Client: What is the target, and where is its site?

Consultant: It is MraZ, a transcriptional regulator from Halalkalibacterium halodurans. The site is mostly loops, flanked by strands and a helix.

Client: The target sequence is: MFMGEYRHNVDEKGRMIIPAKFREELGETFVVTRGLDRCLFVYPQVEWKKLEESLKNLPFTKKDARAFTRFFFSGATECELDKQGRVNIASPLREFAQLKKECVVIGVSNRVEIWSKELWEEYFAESEESFSEIAENIVDFDL

The starting antibody Fv is: VH: EVQLQESGAELMKPGASVKISCKATGYKKVLKHMEWIKQRPGHSLEWIGEIKLDTNDEYYNEKVKGKVTFTADASSNTAYMQLSSLTSEDSAVYYCARMNFFSYYWGQGTTLTVSS VL: DIELTQSPATLSVTPGDSVSLSCRASQSVEEDFHWYQQKSHESPRLLIKYADKLASGIPSRFSGSGSGTDFTLSINSVETEDFGVYFCQQLHTDETTFGGGTKLDIK

This is the structural model for those sequences.
């Protein structure tokens, strides 16, 4: 279970420290892919496999299902932590999430997310202002 | 089981060049990086540098600038280190290693002897 | 470069003795610090990772301690198989460095 918010920089070589609290659960290999916002999603292999199985169950004949599947699989990269606990984030993924230097790393239950500081602060400011509305809309779902 | 298998011992003359190979076996994924370490007889370990196959980047210890060149063949999971203009100071055991946060694999070492 | 200074250079002990090996870094490396054992004509074997964590398959008579600049490898009740050379490594910087080694001899 991933929880919390951490701040780390991505260096000029595309490497970023993964918070120590996340490393054991991420494991020897994990997957980094494009997020649904301008961020990156990071999955342990177990969670990635669950997502893979769910995506395979989407109707192949549906345009939106194909687009969604292409989005996650074509951007996905298997990664490892180096000796210093850093992940090397490929350039296409850094460009997608607009990662330049300052990043925010958050735990979101079954995954980790990597945001640029600027985009995270924009997202958080908007969400904070409308949080009551967001919470009310979620209560209408059976989850 | 992952193993790093290096090429065999080399006996070379001063001024020559040599290319040492390191093949990862038992590894189901494409090799993503390799590090190289030098150990002269009776001395400690000295990091030479590394090659990152996923980004195609090479990083060298400043002390070996111009002496060493890294290459790799991803299709065969093999990394190479070439040493040029050999001198007696290049006589050493050379290790390849794959070190990350969770796992540490070392090759068996390649003994290089440079002798006139 | 971060310089690692190991002491003593050589330590002669009888099987059954307990020993401590020291390694000092020229500047703080936090806990980014490993210990290796190397026997003659063999590649290094990782003993302790990240200052105090026992590597997989290593006997519990080995332990590590320290943080920052001062690190200690302890061997409780030395066995004949423990003789060899011990190296420390810092991995705080991209250019990892190793100590000069401590030779553990039987005597």
């Amino acid at each position: 279970m991933f929880m919390g918010e951490y701040r780390h920089n991505v260096d000029e070589k595309g490497r970023m420290i993964i918070p120590a609290k996340f490393r054991e659960e991420l494991g020897e290999t994990f997957v980094v892919t494009r997020g649904l916002d301008r961020c990156l999603f990071v999955y342990p292999q177990v969670e990635w496999k669950k997502l893979e199985e769910s995506l395979k169950n989407l109707p192949f004949t549906k345009k939106d299902a194909r687009a969604f599947t292409r989005f996650f699989f074509s951007g996905a990269t298997e990664c490892e932590l180096d000796k210093q606990g850093r992940v090397n984030i490929a350039s296409p993924l850094r460009e997608f999430a607009q990662l330049k230097k300052e990043c925010v790393v958050i735990g979101v239950s079954n995954r980790v997310e990597i945001w640029s500081k600027e985009l995270w602060e924009e997202y958080f400011a908007e969400s904070e202002e409308s949080f009551s509305e967001i919470a009310e809309n979620i209560v209408d779902f059976d989850l | 089981e992952v193993q790093l298998q290096e090429s065999g011992a080399e006996l070379m003359k001063p001024g020559a060049s040599v290319k040492i190979s390191c093949k990862a076996t038992g590894y189901k994924k494409v090799l993503k990086h390799m590090e190289w370490i030098k150990q002269r007889p009776g001395h400690s370990l000295e990091w030479i540098g590394e090659i990152k196959l996923d980004t195609n980047d090479e990083y060298y210890n400043e002390k070996v600038k111009g002496k060493v060149t890294f290459t790799a063949d991803a299709s065969s999971n093999t990394a190479y280190m070439q040493l040029s203009s050999l001198t007696s100071e290049d006589s050493a055991v050379y290790y390849c290693a794959r070190m990350n946060f969770f796992s540490y694999y070392w090759g068996q070492g390649t003994t290089l002897t440079v002798s006139s | 470069d971060i310089e690692l200074t190991q002491s003593p250079a050589t330590l002669s002990v009888t099987p059954g003795d307990s020993v401590s090996l020291s390694c000092r870094a020229s500047q703080s490396v936090e806990e980014d610090f490993h210990w290796y054992q190397q026997k003659s004509h063999e590649s290094p074997r990782l003993l302790i990772k990240y200052a105090d964590k026992l590597a997989s398959g290593i006997p519990s008579r080995f332990s590590g301690s320290g943080s920052g600049t001062d690190f200690t490898l302890s061997i409780n009740s030395v066995e004949t198989e423990d003789f060899g050379v011990y190296f420390c490594q810092q991995l705080h910087t991209d250019e990892t460095t190793f100590g000069g080694g401590t030779k553990l001899d039987i005597k």

How should I read your answers?

Consultant: All structures and binding outcomes here are computed, not measured. Numbering runs sequentially along each chain, and each variant is compared with the current lead, initially the starting design.

Client: What's the binding outcome of heavy-chain Lys32Gln?

Consultant: No meaningful shift is predicted. In CDR-H1, lysine hydrogen-bonds to the backbone of target Glu78, while glutamine rests against target Glu80 instead. That bond seems dispensable.

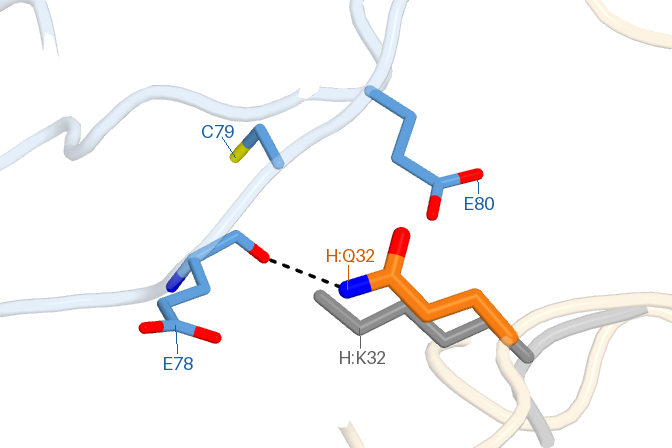
Heavy-chain Lys32Gln near target Glu78 and Glu80, with the old side chain gray, the new one orange and target residues blue. Only one of the repeated predictions is pictured each time, with dashes for its possible hydrogen bonds; the text follows the consensus of the predictions, so the two can differ.

Client: Does heavy-chain Tyr59Thr damage the interface?

Consultant: No, binding likely holds. The CDR-H2 tyrosine lies against target Lys13, which the shorter threonine only grazes, so this contact probably contributes little.

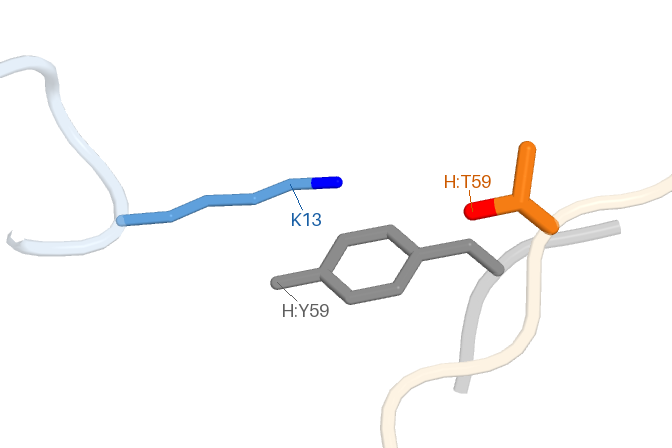
Heavy-chain Tyr59Thr beside target Lys13.

Client: Would heavy-chain Asp54Tyr help or hurt the interaction?

Consultant: Hurt, by prediction. The CDR-H2 aspartate has no stable target contact. Tyrosine reaches target Asn88, and heavy-chain Lys29 settles against target Thr29, but heavy-chain Tyr27 loses its hydrogen bond to target Glu80. The bulky ring may shift the neighboring loop unfavorably.

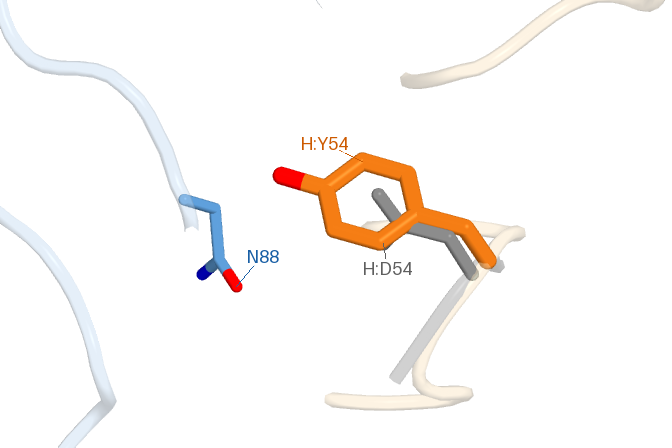
Heavy-chain Asp54Tyr beside target Asn88.

Client: Does heavy-chain Phe101Tyr leave binding unchanged?

Consultant: No, predicted binding goes up, and this variant becomes the current lead. Both CDR-H3 rings nestle against target Arg23, Leu81 and Gly85, with backbone-to-backbone hydrogen bonds to Leu81 and Asp82. The added hydroxyl may suit the polar surroundings, but the unchanged contacts don't explain the gain.

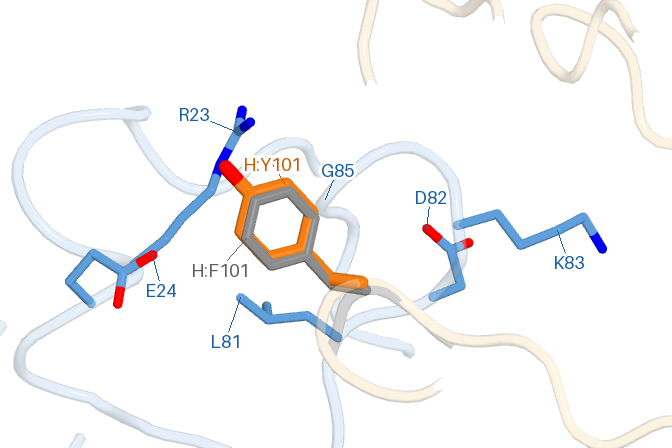
Heavy-chain Phe101Tyr among target Arg23, Leu81, Asp82 and Gly85.

Client: Does heavy-chain Glu35Lys reduce the binder's hold?

Consultant: Yes, the predicted hold is greatly reduced. This CDR-H1 glutamate forms a salt bridge with target Lys83; with lysine, no reliable binding arrangement emerges. Replacing attraction with repulsion between positive charges is the probable cause.

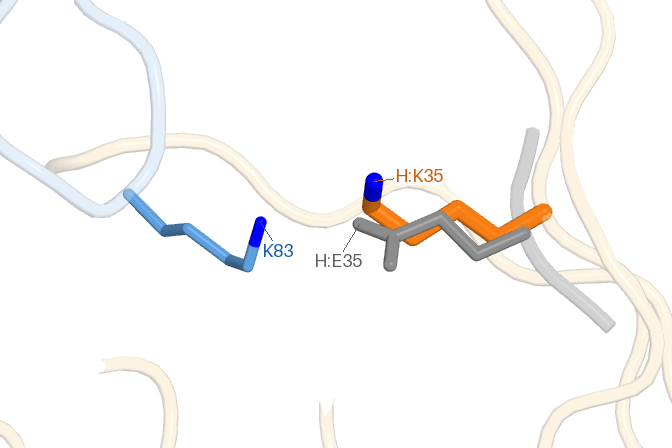
Heavy-chain Glu35Lys with target Lys83.

Client: Is heavy-chain Asn100Thr likely to make the binder stickier?

Consultant: Yes, likely stickier, so it joins Phe101Tyr in the current lead. In CDR-H3, asparagine hydrogen-bonds to target Glu80 and touches Asp82, whereas threonine only skims target residues 80 to 83. Heavy-chain Lys32 gains contact with Glu80, while heavy-chain Tyr27 loses its bond there and heavy-chain Met99 eases off target Lys83. These contacts don't account for the improvement; perhaps branched threonine steadies the loop.

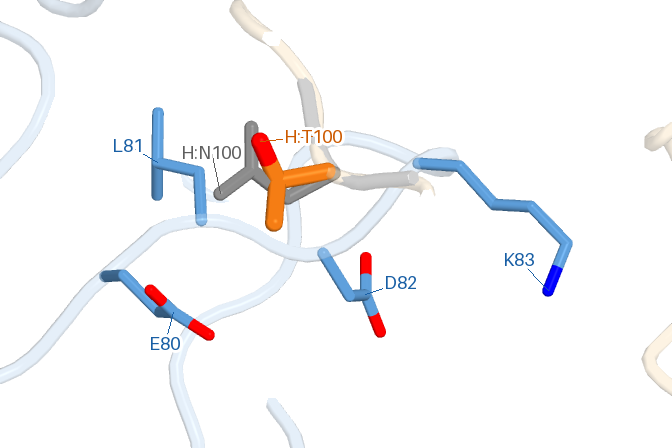
Heavy-chain Asn100Thr alongside target Glu80, Leu81, Asp82 and Lys83.

Client: What does light-chain Leu91Ile do to binding?

Consultant: Little, in the model. Either CDR-L3 residue sits against target Lys83 and hydrogen-bonds through its backbone to target Gln84. The two hydrophobic isomers appear interchangeable.

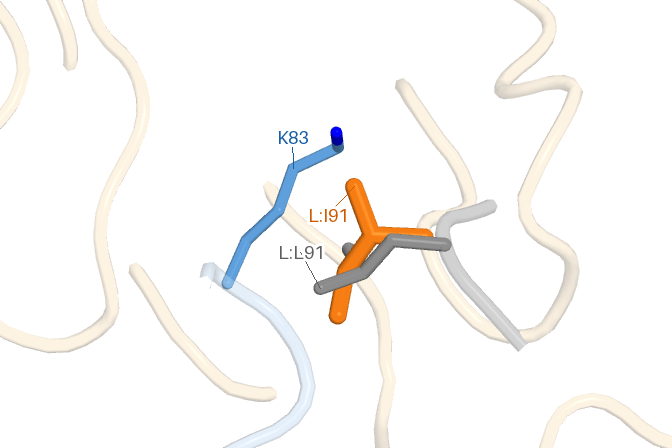
Light-chain Leu91Ile beside target Lys83.

Client: Can you tell me whether light-chain Thr96Asp harms the interface?

Consultant: Binding likely holds. The CDR-L3 threonine touches target Lys83, and aspartate turns that into a salt bridge. With heavy-chain Glu35 already pairing with that lysine, another acid may barely repay the cost of shedding water.

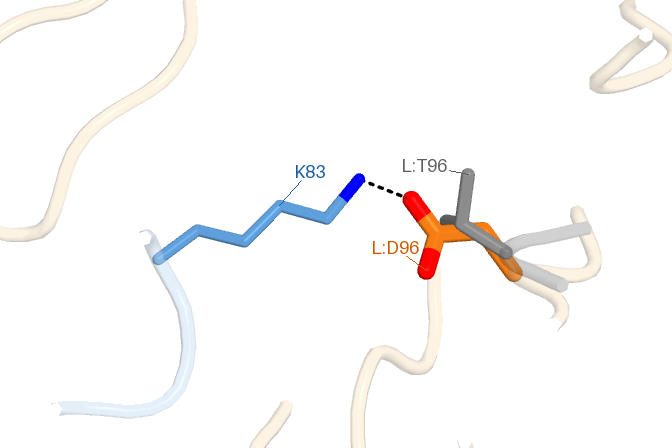
Light-chain Thr96Asp beside target Lys83.

Client: Would heavy-chain Met99Ile help or hurt?

Consultant: Neither, the prediction suggests. In CDR-H3, isoleucine presses against target Lys83, which methionine only brushes. Heavy-chain Glu50 also gains a salt bridge to Lys83, and light-chain Thr93 a backbone hydrogen bond to target Gln84. This area may already be well satisfied.

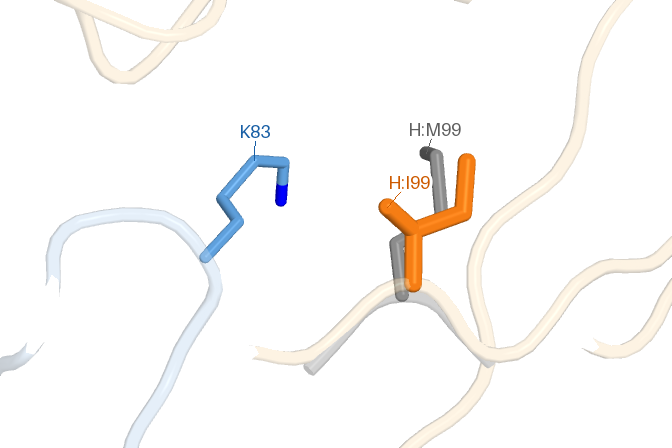
Heavy-chain Met99Ile beside target Lys83.

Client: Is binding the same with heavy-chain Lys29Tyr?

Consultant: Yes, essentially unchanged in the model. The CDR-H1 lysine touches target Thr29. Tyrosine keeps that contact, adds a hydrogen bond to it and reaches target Glu78, while heavy-chain Tyr27 regains its bond to target Glu80. Exposed contacts like these may be worth little.

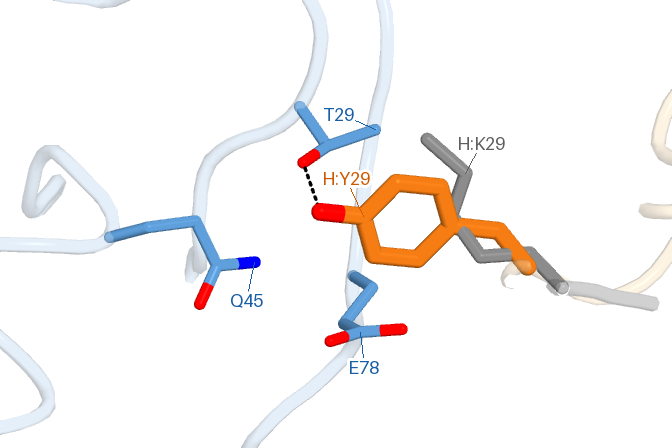
Heavy-chain Lys29Tyr near target Thr29 and Glu78.

Client: Does heavy-chain Ser103Ala loosen the hold?

Consultant: No, the predicted hold is unaffected. Alanine lacks the hydroxyl that bonds this CDR-H3 serine to target Glu28, and makes no lasting contact. Water may serve the glutamate equally well.

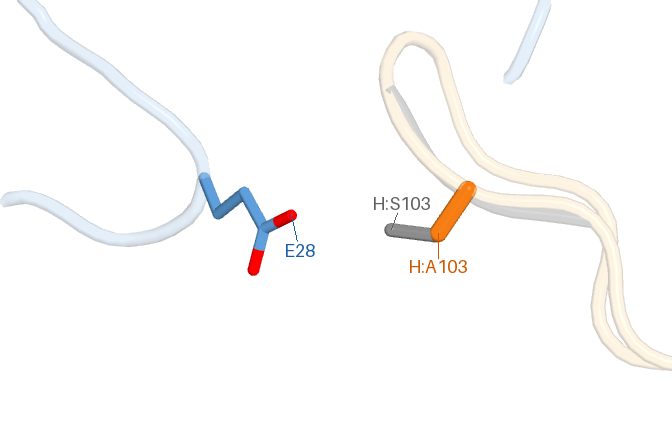
Heavy-chain Ser103Ala near target Glu28.

Client: Would heavy-chain Thr55Asn make it stickier?

Consultant: No, likely unchanged. Both small polar residues in CDR-H2 only graze target Asn88, so little seems to be at stake.

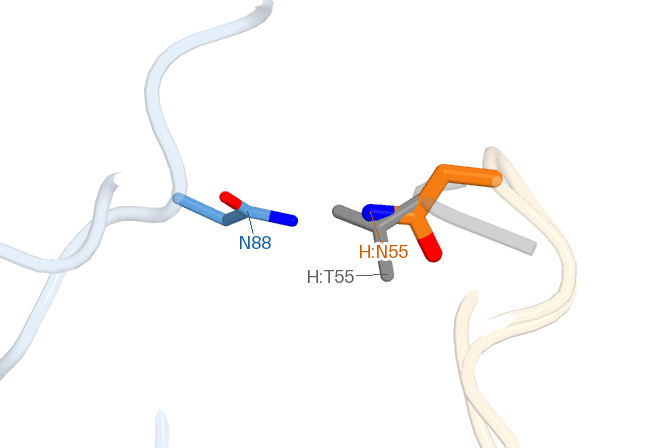
Heavy-chain Thr55Asn near target Asn88.

Client: What's the outcome of heavy-chain Tyr101Ser?

Consultant: A large predicted reduction. Serine keeps this CDR-H3 position's backbone bonds and its contact with target Leu81, and adds hydrogen bonds to the backbone of target Asp82 and Gly85, but loses target Arg23. Heavy-chain Glu35 lies closer against target Lys83, and heavy-chain Lys52 pairs with Asp82 while approaching the like-charged target Arg86. Since phenylalanine and tyrosine both cover Arg23, I infer that the ring matters more than extra polar bonds.

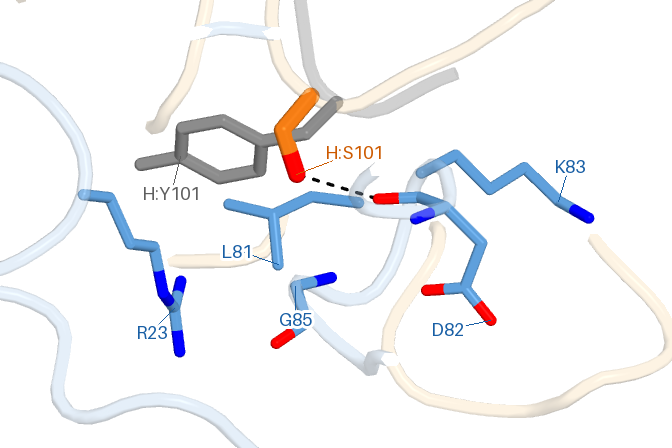
Heavy-chain Tyr101Ser among target Arg23, Leu81, Asp82 and Gly85.

Client: Is heavy-chain Tyr104Phe damaging to the interface?

Consultant: No, binding likely holds. The CDR-H3 tyrosine's faint contact with target Lys83 disappears, and light-chain Thr93 gains a backbone hydrogen bond to target Gln84. The hydroxyl appears unnecessary.

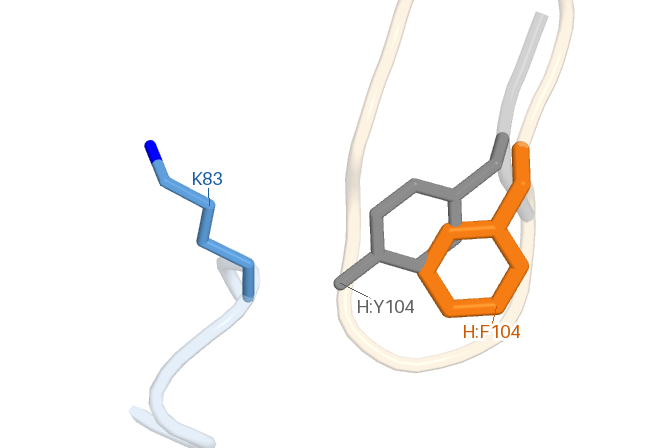
Heavy-chain Tyr104Phe near target Lys83.

Client: Does heavy-chain Tyr104Trp help or hurt?

Consultant: Neither, really, as modelled. The larger ring also gives up the faint contact with target Lys83 and finds no steady replacement. All three aromatics seem peripheral here.

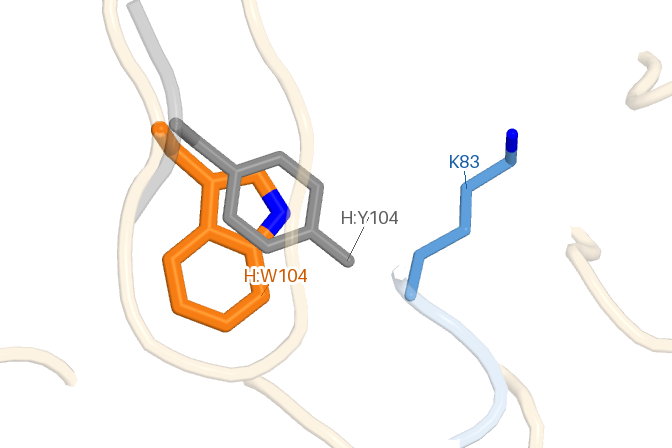
Heavy-chain Tyr104Trp near target Lys83.

Client: Does heavy-chain Phe102Lys leave binding as it is?

Consultant: No, predicted binding goes down sharply. The CDR-H3 phenylalanine spreads over target Arg23, Glu24, Gly27 and Glu28. Lysine keeps the last three and forms a salt bridge with Glu24, but loses Arg23. A flexible, positive side chain is probably a poor substitute for a flat ring beside arginine.

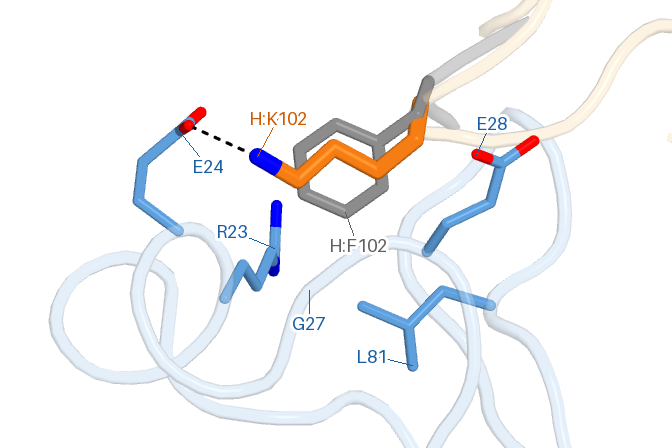
Heavy-chain Phe102Lys near target Arg23, Glu24, Gly27 and Glu28.

Client: Which design is best overall?

Consultant: The one carrying just heavy-chain Asn100Thr and Phe101Tyr. Its predicted binding is far better than the starting design's, and its interface is modelled with confidence.

Its sequence is: VH: EVQLQESGAELMKPGASVKISCKATGYKKVLKHMEWIKQRPGHSLEWIGEIKLDTNDEYYNEKVKGKVTFTADASSNTAYMQLSSLTSEDSAVYYCARMTYFSYYWGQGTTLTVSS VL: DIELTQSPATLSVTPGDSVSLSCRASQSVEEDFHWYQQKSHESPRLLIKYADKLASGIPSRFSGSGSGTDFTLSINSVETEDFGVYFCQQLHTDETTFGGGTKLDIK

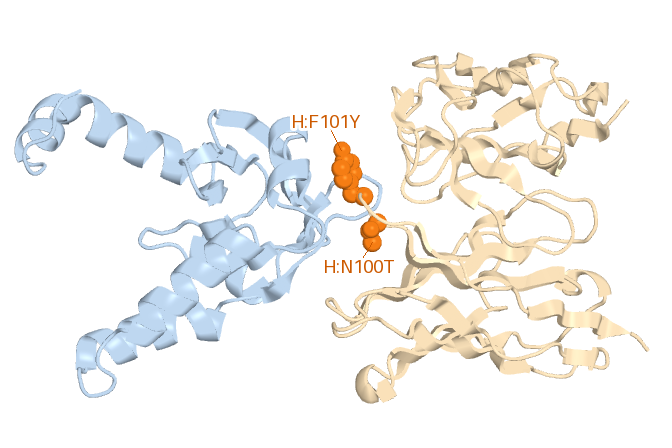
The whole final complex, with the target pale blue, the binder pale orange and the changed side chains as orange spheres.

Client: So what does this target want from a binder?

Consultant: The predictions favor aromatic rings at heavy-chain 101 and 102, covering target Arg23 and its surroundings, with tyrosine preferred at 101. They also favor an acid at heavy-chain 35 facing target Lys83, and threonine over asparagine at heavy-chain 100.

The modelled interface also pairs heavy-chain Arg98 with target Glu80, and light-chain Asp94 with target Arg15 and Arg86, though no variant tests those salt bridges. Heavy-chain 29, 32, 55, 59, 99, 103 and 104 and light-chain 91 and 96 tolerate the mutations tried, without predicted benefit.

The predictions argue against a positive charge at heavy-chain 35, a bulky ring at heavy-chain 54, and trading either key CDR-H3 ring for a small polar or charged side chain, even one that adds a hydrogen bond or salt bridge.